Biochemist: Which surface of dehydrogenase/reductase SDR family member 6 are we covering with this nanobody?

The target sequence is: MASPTGRLSGKRCMVTAAAQGIGRATVEAFLREGAALVVAVDINAEKLNELTSDRVVRRVLDVRDGEGIKALAMDHPDIDVLFNCAG

The starting nanobody is: QVQLVESGGGLVQAGGSLRLSCAASGRIFSIYDMGWFRQAPGKEREFVAVVQGYDGREDYAHSVKGRFTISRDNAKNTVYLQMNSLKPEDTAVYYCAVILDVLNRAGVRYWGQGTQVTVSS

In silico complex, binder last:
């Protein structure tokens, strides 16, 4: 059940703490709303790999690592929407 | 930006060995999955090996498993490909790559310029 004209159609999104809980639900919602790409960031590689959509890019990273966050931003410079679920 | 420079290619006889190196310039090497791809003349570029940044897990193309070993040295920002028992079919340009997600179509973010490996019979 795709929504080609959803609120996020064509948008490139990033979600932190994306492997479970609110973050995971947000990834799924962004895909439903037509996001062209969702960068899903979490420390838990095993849980993150359960997100199998070809529109998801899975990044294993501890968001408390400031140098890691800088590299993530450099690798994905064209993010339209950021959902920061990590506390 | 990440720049990747391969070295160690050359001409070797079948059954021989070669070690490729890829030096990466950049801030954080250890967060990237690092891989090797190869392209023989007239063929599409194909996956050879990857080593994951997070847990060091390795994976290999079936055609090279048991003969090639990928490794990384995060202190030197370098990834290696040890190639043993080389066959003429291994002849190709070998490319180092940064792979952001091995399960996604946009998996390779940065490519090296390549190093030629030629295996003669």
């Amino acid at each position: 059940m795709a929504s080609p004209t959803g609120r996020l159609s064509g948008k490139r999104c990033m979600v932190t703490a994306a492997a479970q809980g609110i973050g995971r639900a947000t990834v799924e919602a962004f895909l439903r709303e037509g996001a062209a790409l969702v960068v899903a960031v979490d420390i838990n590689a095993e849980k993150l790999n359960e997100l199998t959509s070809d529109r998801v890019v899975r990044r294993v990273l501890d968001v408390r690592d400031g140098e890691g966050i800088k590299a993530l931003a450099m690798d994905h410079p064209d993010i339209d929407v950021l959902f920061n679920c990590a506390g | 930006q990440v720049q990747l420079v391969e070295s160690g290619g050359g001409l070797v006889q079948a059954g021989g060995s070669l070690r490729l190196s890829c030096a990466a310039s950049g801030r954080i090497f250890s967060i990237y999955d690092m891989g090797w791809f190869r392209q023989a003349p007239g063929k599409e570029r194909e996956f050879v090996a990857v080593v994951q940044g997070y847990d060091g897990r390795e994976d290999y193309a079936h055609s090279v498993k048991g003969r090639f070993t990928i490794s990384r040295d995060n202190a030197k920002n370098t990834v290696y490909l040890q190639m043993n028992s080389l066959k003429p079919e291994d002849t190709a340009v070998y490319y180092c790559a940064v792979i952001l997600d091995v399960l996604n179509r946009a998996g390779v973010r940065y490519w090296g310029q390549g190093t030629q490996v030629t295996v003669s019979s």

Structural biologist: A strand and the helices beside it. All structures and binding effects here come from computation, and none is measured. Numbering is sequential along each chain, with no antibody scheme.

Biochemist: The starting nanobody has no reliable placement, so its residues have no assignable contacts. In what direction would D101A/L103I, in CDR3, move binding?

Structural biologist: Downward, in the prediction. This variant has no reliable placement either, so contacts cannot explain why.

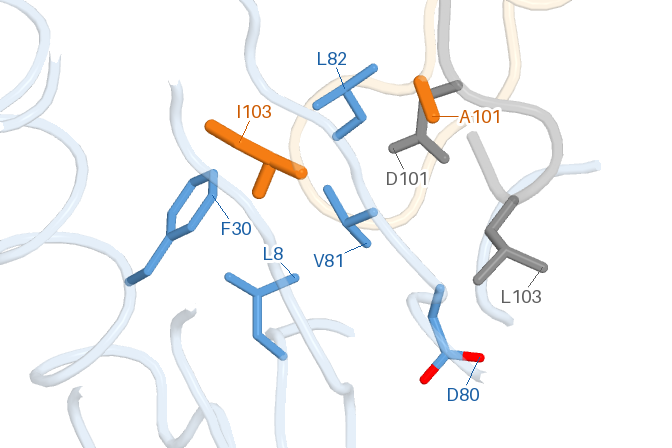
D101A/L103I is overlaid near target L8, F30 and V81, with old side chains gray, new ones orange and target residues blue. Here and below, any dashes link polar atoms that lie close in one sampled model; the text counts only contacts that most of the models share.

Biochemist: Going by the prediction, is Y32M/L100W, in CDR1 and CDR3, worth synthesizing for tighter binding?

Structural biologist: No, it is predicted to bind worse than the start, and where it sits remains uncertain.

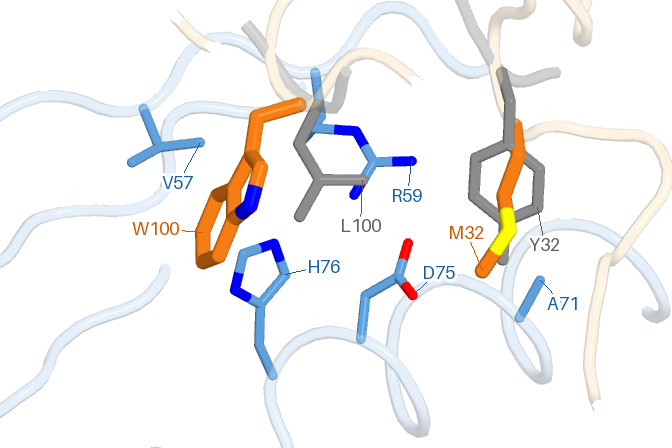
Y32M/L100W is shown with target V57, R59 and D75.

Biochemist: Is D101Q/L103D expected to bind less well than the start?

Structural biologist: Yes, weaker binding is predicted. The negative charge moves along CDR3, but no dependable interface emerges.

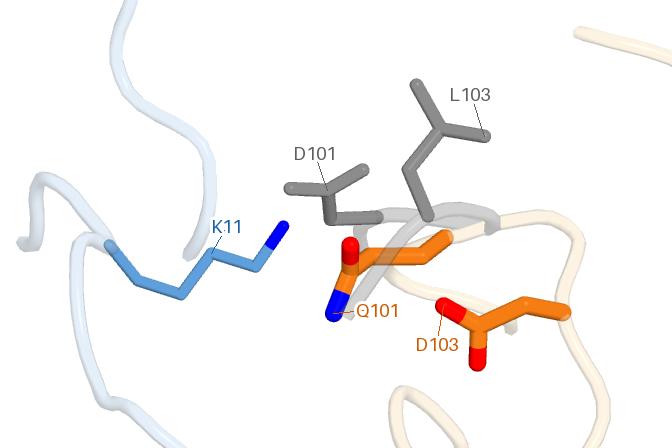
D101Q/L103D is overlaid near target K11.

Biochemist: Is it true that Y32Q/L100R/N104Q/R109K would leave binding unaffected?

Structural biologist: No, predicted binding drops, again without interpretable contacts. The start remains the best design so far.

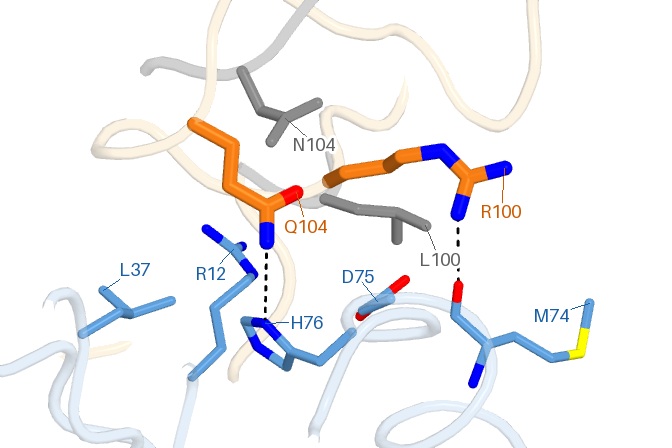
L100R/N104Q is overlaid near target M74, D75 and H76.

Biochemist: With Y32H/G107V, in CDR1 and CDR3, is modelled binding tightened or loosened?

Structural biologist: Greatly tightened, by the look of the prediction, and the nanobody now has a defined position. Its H32 hydrogen-bonds to target D75, while V107 grazes target V57. Histidine may suit the acidic partner, and replacing glycine may stiffen CDR3, but neither substitution can take sole credit. Both carry forward.

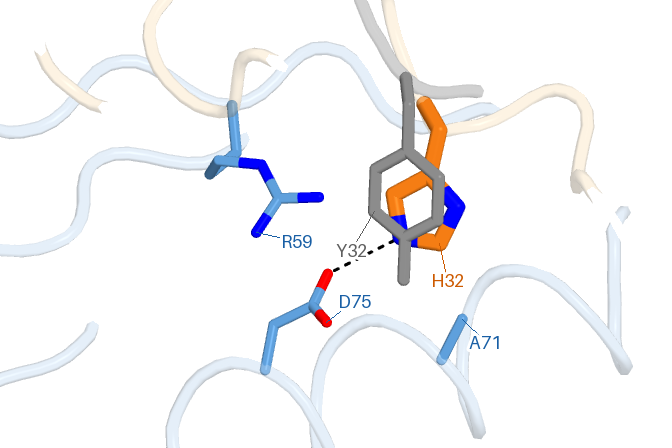
Y32H is shown with target R59, A71 and D75.

Biochemist: In that design, binder L100 rests against target R59 and D75, with a backbone hydrogen bond to R59. Which way would L100Q move binding?

Structural biologist: Sharply downward, as modelled, and the placement becomes uncertain. Leucine probably supplies nonpolar packing against these charged side chains that a polar amide cannot match.

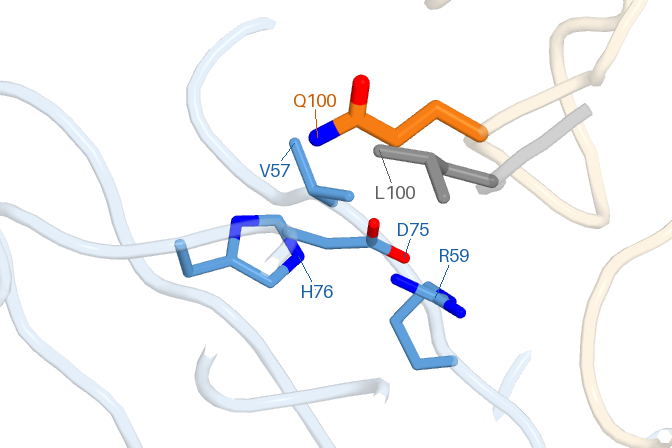
L100Q is shown with target V57, R59 and D75.

Biochemist: Binder D101 touches target V57 and R58, forming a salt bridge with R58 and a hydrogen bond to its backbone. Is D101L worth making?

Structural biologist: No, it is expected to bind far worse, with no settled position. Leucine is similar in size but can make neither polar interaction, which suggests the carboxylate is an anchor.

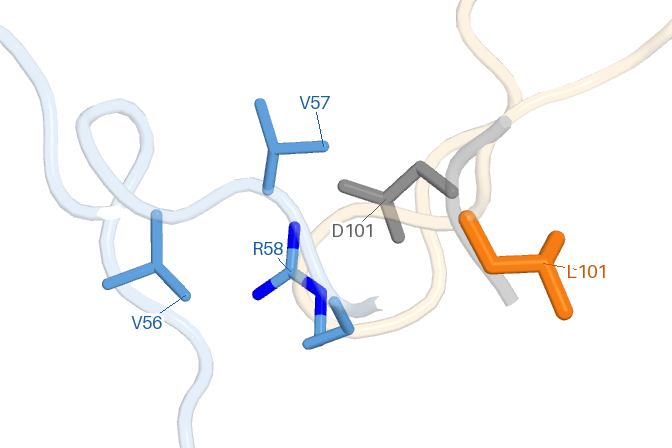
D101L is overlaid near target V56, V57 and R58.

Biochemist: Binder R57, in CDR2, forms a salt bridge with target E46. Is R57N/D101Q predicted to bind less well than the best design so far?

Structural biologist: Yes, much weaker binding is expected, without a clear pose. Both substitutions remove a charge used in a salt bridge, so either could be responsible.

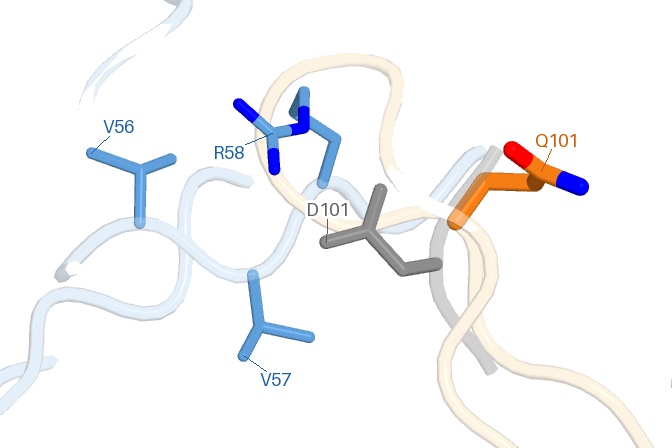
D101Q is overlaid near target V56, V57 and R58.

Biochemist: Binder F29, in CDR1, lies against target E67 and A71 on a helix. Would F29Y/D101Q leave binding unaffected?

Structural biologist: No, computed binding falls steeply and the pose is unresolved. Losing the charge opposite target R58 is a plausible cause, though the added hydroxyl is not tested alone.

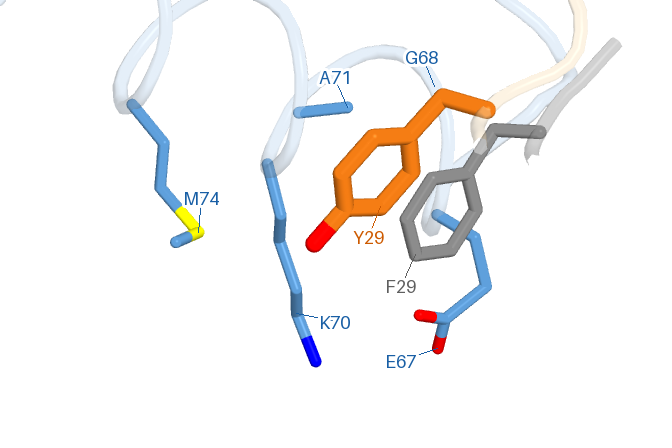
F29Y is overlaid near target E67, K70 and A71.

Biochemist: Binder I31 touches target R59, L61, G68 and L72. Binder Y54 hydrogen-bonds to target D62 and D65, and binder R109 pairs with target D75. Does I31G/Y54F/D101K/R109Q tighten or loosen computed binding?

Structural biologist: It loosens it greatly in the prediction, leaving no trustworthy pose. It removes a nonpolar side chain and polar partners across all three CDRs, and puts a positive charge by target R58. Any of these could hurt.

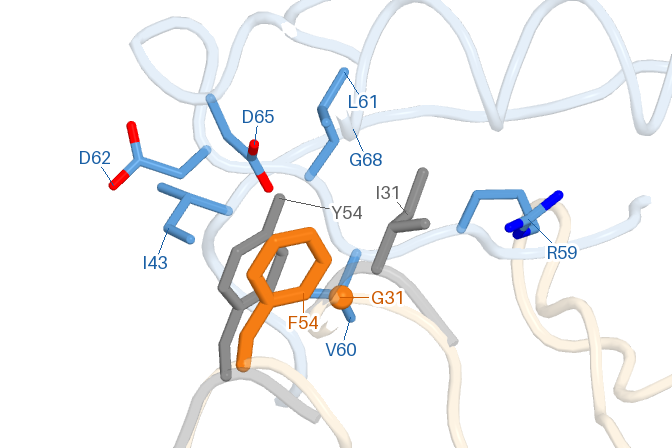
I31G/Y54F is overlaid near target L61, D62 and D65.

Biochemist: Binder I28, in CDR1, has no consistent target contact. In what direction, if any, would I28T move binding?

Structural biologist: Upward, as computed, making this the best design so far. T28 has no steady contact either, but binder R27 gains packing on target M74 and a salt bridge with D75. Binder I31 trades target R59 for E67, and binder F29 loses its helix contacts. The more polar threonine may let the loop settle differently.

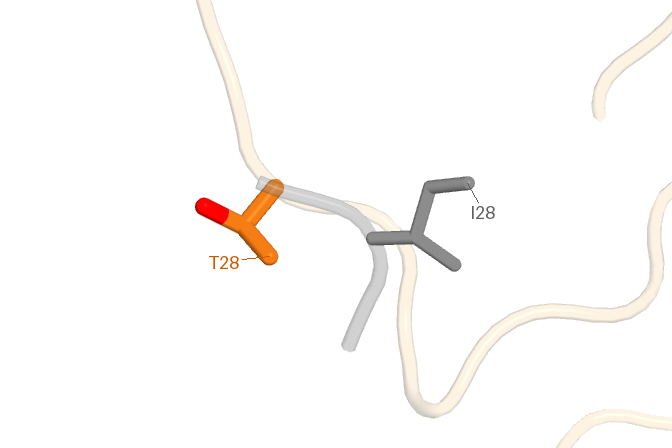
I28T is shown with no target residue close enough to draw.

Biochemist: Binder L100 still lies against target R59 and D75. Is L100Y worth synthesizing?

Structural biologist: No, predicted binding is far worse. Tyrosine keeps those contacts, reaches target H76 and hydrogen-bonds to D75. However, binder V107 loses target V57, binder R109 loses its bond to the target M74 backbone, and binder I31 shifts along the helix. The larger ring may gain its contacts at its neighbours' expense.

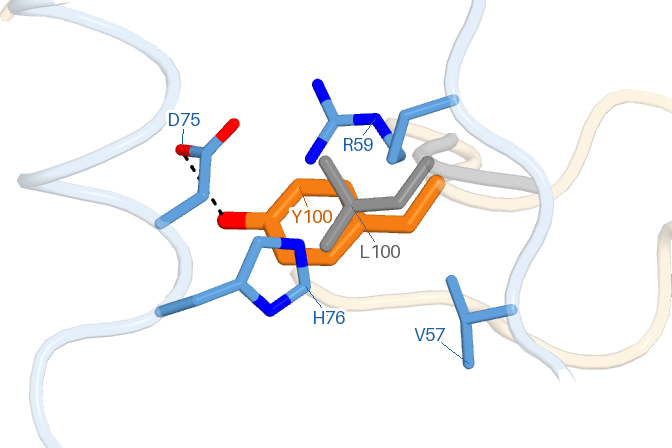
L100Y is shown with target R59, D75 and H76.

Biochemist: Binder Y54 now touches target V60, binder R109 bonds to the backbone of target M74 and D75, and binder Y110 has no steady partner. Is weaker binding predicted for Y54L/L100D/R109Q/Y110F?

Structural biologist: Yes, far weaker binding is expected, with no reliable placement. Aspartate at binder position 100 could repel target D75, although the other substitutions may contribute.

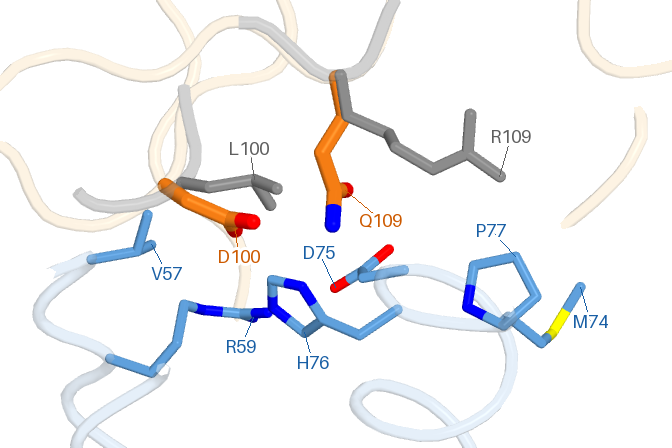
L100D/R109Q is overlaid near target R59, M74 and D75.

Biochemist: Binder H32 hydrogen-bonds to target D75, while A106 in CDR3 makes no lasting contact. Is it true that H32Y/A106R would leave binding unaffected?

Structural biologist: No, modelled binding drops. Y32 still bonds to target D75, and binder Y110 joins it, while R106 finds no steady partner. But binder I31, V107 and R109 lose contacts with target E67, V57 and M74, respectively. Extra bulk beside D75 may shift the interface, though the pair leaves the cause open.

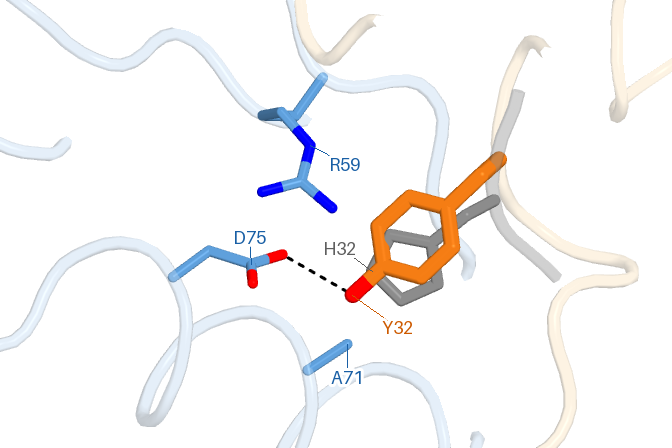
H32Y is shown with target R59, A71 and D75.

Biochemist: Binder R27 and D101 pair with target D75 and R58, while binder Y54 and V107 touch target V60 and V57. With R27K/Y54F/D101V/V107F, is modelled binding tightened or loosened?

Structural biologist: Much loosened, according to the prediction, and the pose is uncertain. That again fits a need for the binder's D101, but phenylalanine could also crowd target V57.

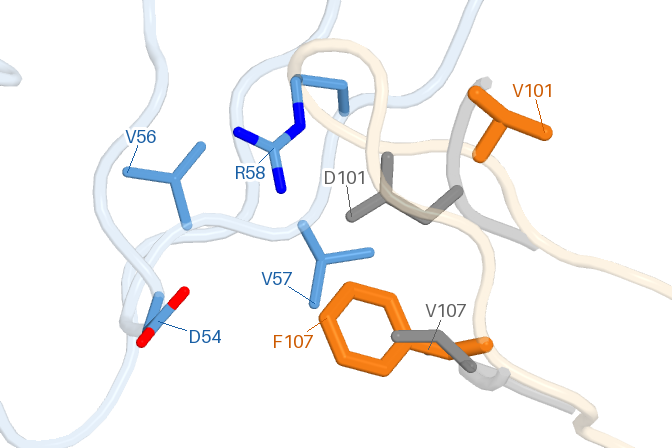
D101V/V107F is overlaid near target V56, V57 and R58.

Biochemist: Binder R27 contacts target M74 and D75, and binder I31 touches target E67. Where would R27S/I31L move binding?

Structural biologist: Far downward, as computed. L31 keeps target E67 and adds A71, but S27 only brushes M74 and cannot form the salt bridge. Losing arginine's reach and charge is the likelier cause.

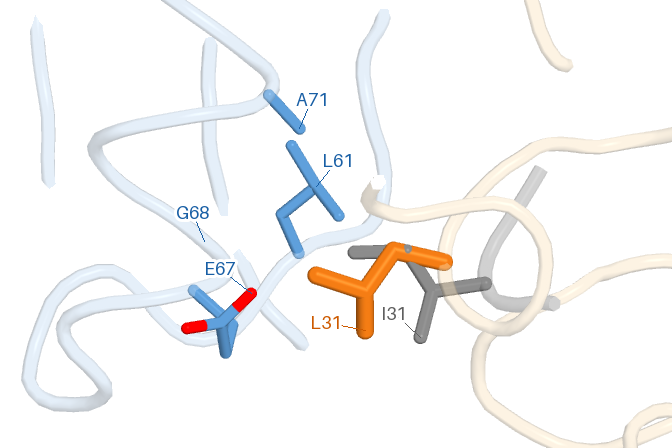
I31L is shown with target L61, E67 and A71.

Biochemist: Binder V102 lies against target R58 and V60, with a backbone-to-backbone hydrogen bond to R58. Binder L103 touches target N49 and R58, while binder R57 and A106 currently lack steady partners. Is R57K/V102I/L103I/A106R worth synthesizing?

Structural biologist: Yes, likely worth it: predicted binding improves, and all four substitutions carry forward. Both isoleucines keep their predecessors' contacts, while K57 and R106 make no consistent ones. The isoleucines may fit more snugly, but the unchanged contacts do not explain the gain.

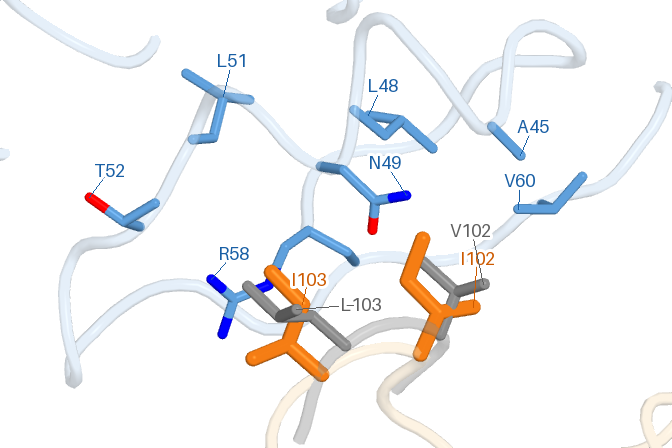
V102I/L103I is shown with target N49, R58 and V60.

Biochemist: Binder Y54 now rests on target A45 and V60, and binder R27, L100 and I103 keep their partners. Is R27F/Y54S/L100H/I103W expected to bind less well than the best design so far?

Structural biologist: Yes, much weaker binding is predicted, with no dependable pose. Removing a salt bridge while reshaping the side chains along the target strand probably disturbs too much.

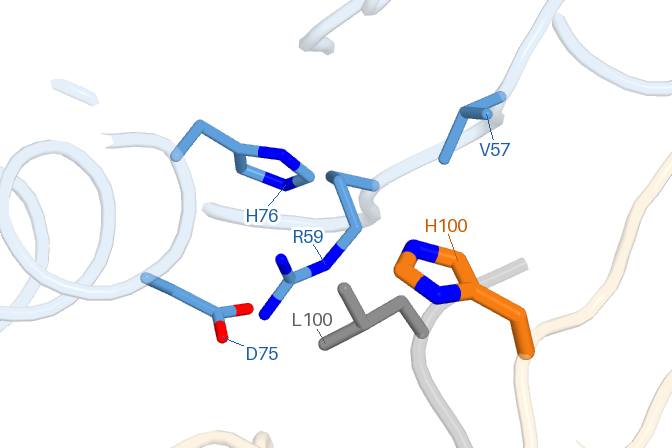
L100H is shown with target R59, D75 and H76.

Biochemist: Would Y54I/L100Y, changing the residues against target A45 and V60 and against R59 and D75, leave binding unaffected?

Structural biologist: No, predicted binding falls sharply and the placement is unclear. This agrees with L100Y alone, so it says little about Y54I.

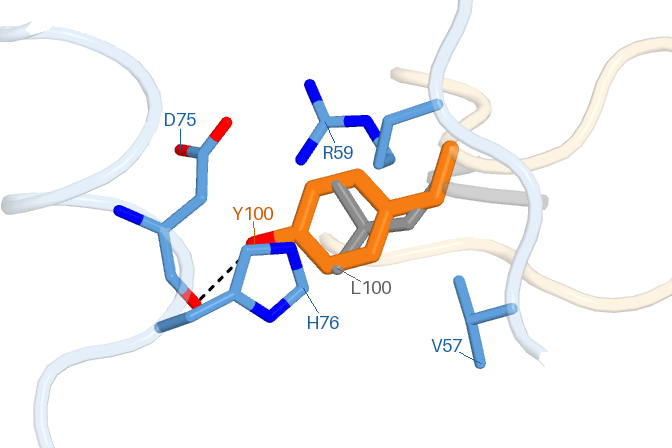
L100Y is shown with target V57, R59 and D75.

Biochemist: Which design comes out best overall?

Structural biologist: The one carrying I28T/Y32H/R57K/V102I/L103I/A106R/G107V. It has a confidently modelled interface and is predicted to bind far better than the start.

Its sequence is: QVQLVESGGGLVQAGGSLRLSCAASGRTFSIHDMGWFRQAPGKEREFVAVVQGYDGKEDYAHSVKGRFTISRDNAKNTVYLQMNSLKPEDTAVYYCAVILDIINRRVVRYWGQGTQVTVSS

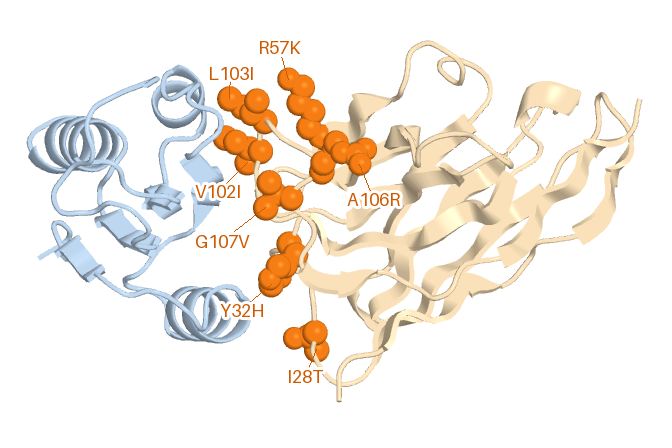
The whole final complex shows the target in pale blue and the binder in pale orange, with side chains that differ from the start as orange spheres.

Biochemist: What does this target want from a binder?

Structural biologist: The predictions favor a CDR3 lying along the target strand, with backbone hydrogen bonds from binder positions 100 and 102. Single substitutions give the clearest support to leucine at 100 and to aspartate at 101, opposite target R58. Around them, binder I102, I103 and V107 provide branched nonpolar packing, while Y54 covers target A45 and V60, and I31 meets target L61.

They also favor surrounding target D75 with positive or hydrogen-bonding side chains, here binder R27, H32 and R109, although that evidence comes from combined substitutions. Threonine at binder position 28 appears to help indirectly. They disfavor removing the charge at 101, placing polar or aromatic residues at 100, and probably shortening R27. A bulkier side chain that adds local contacts can still lower predicted binding when its neighbours lose theirs.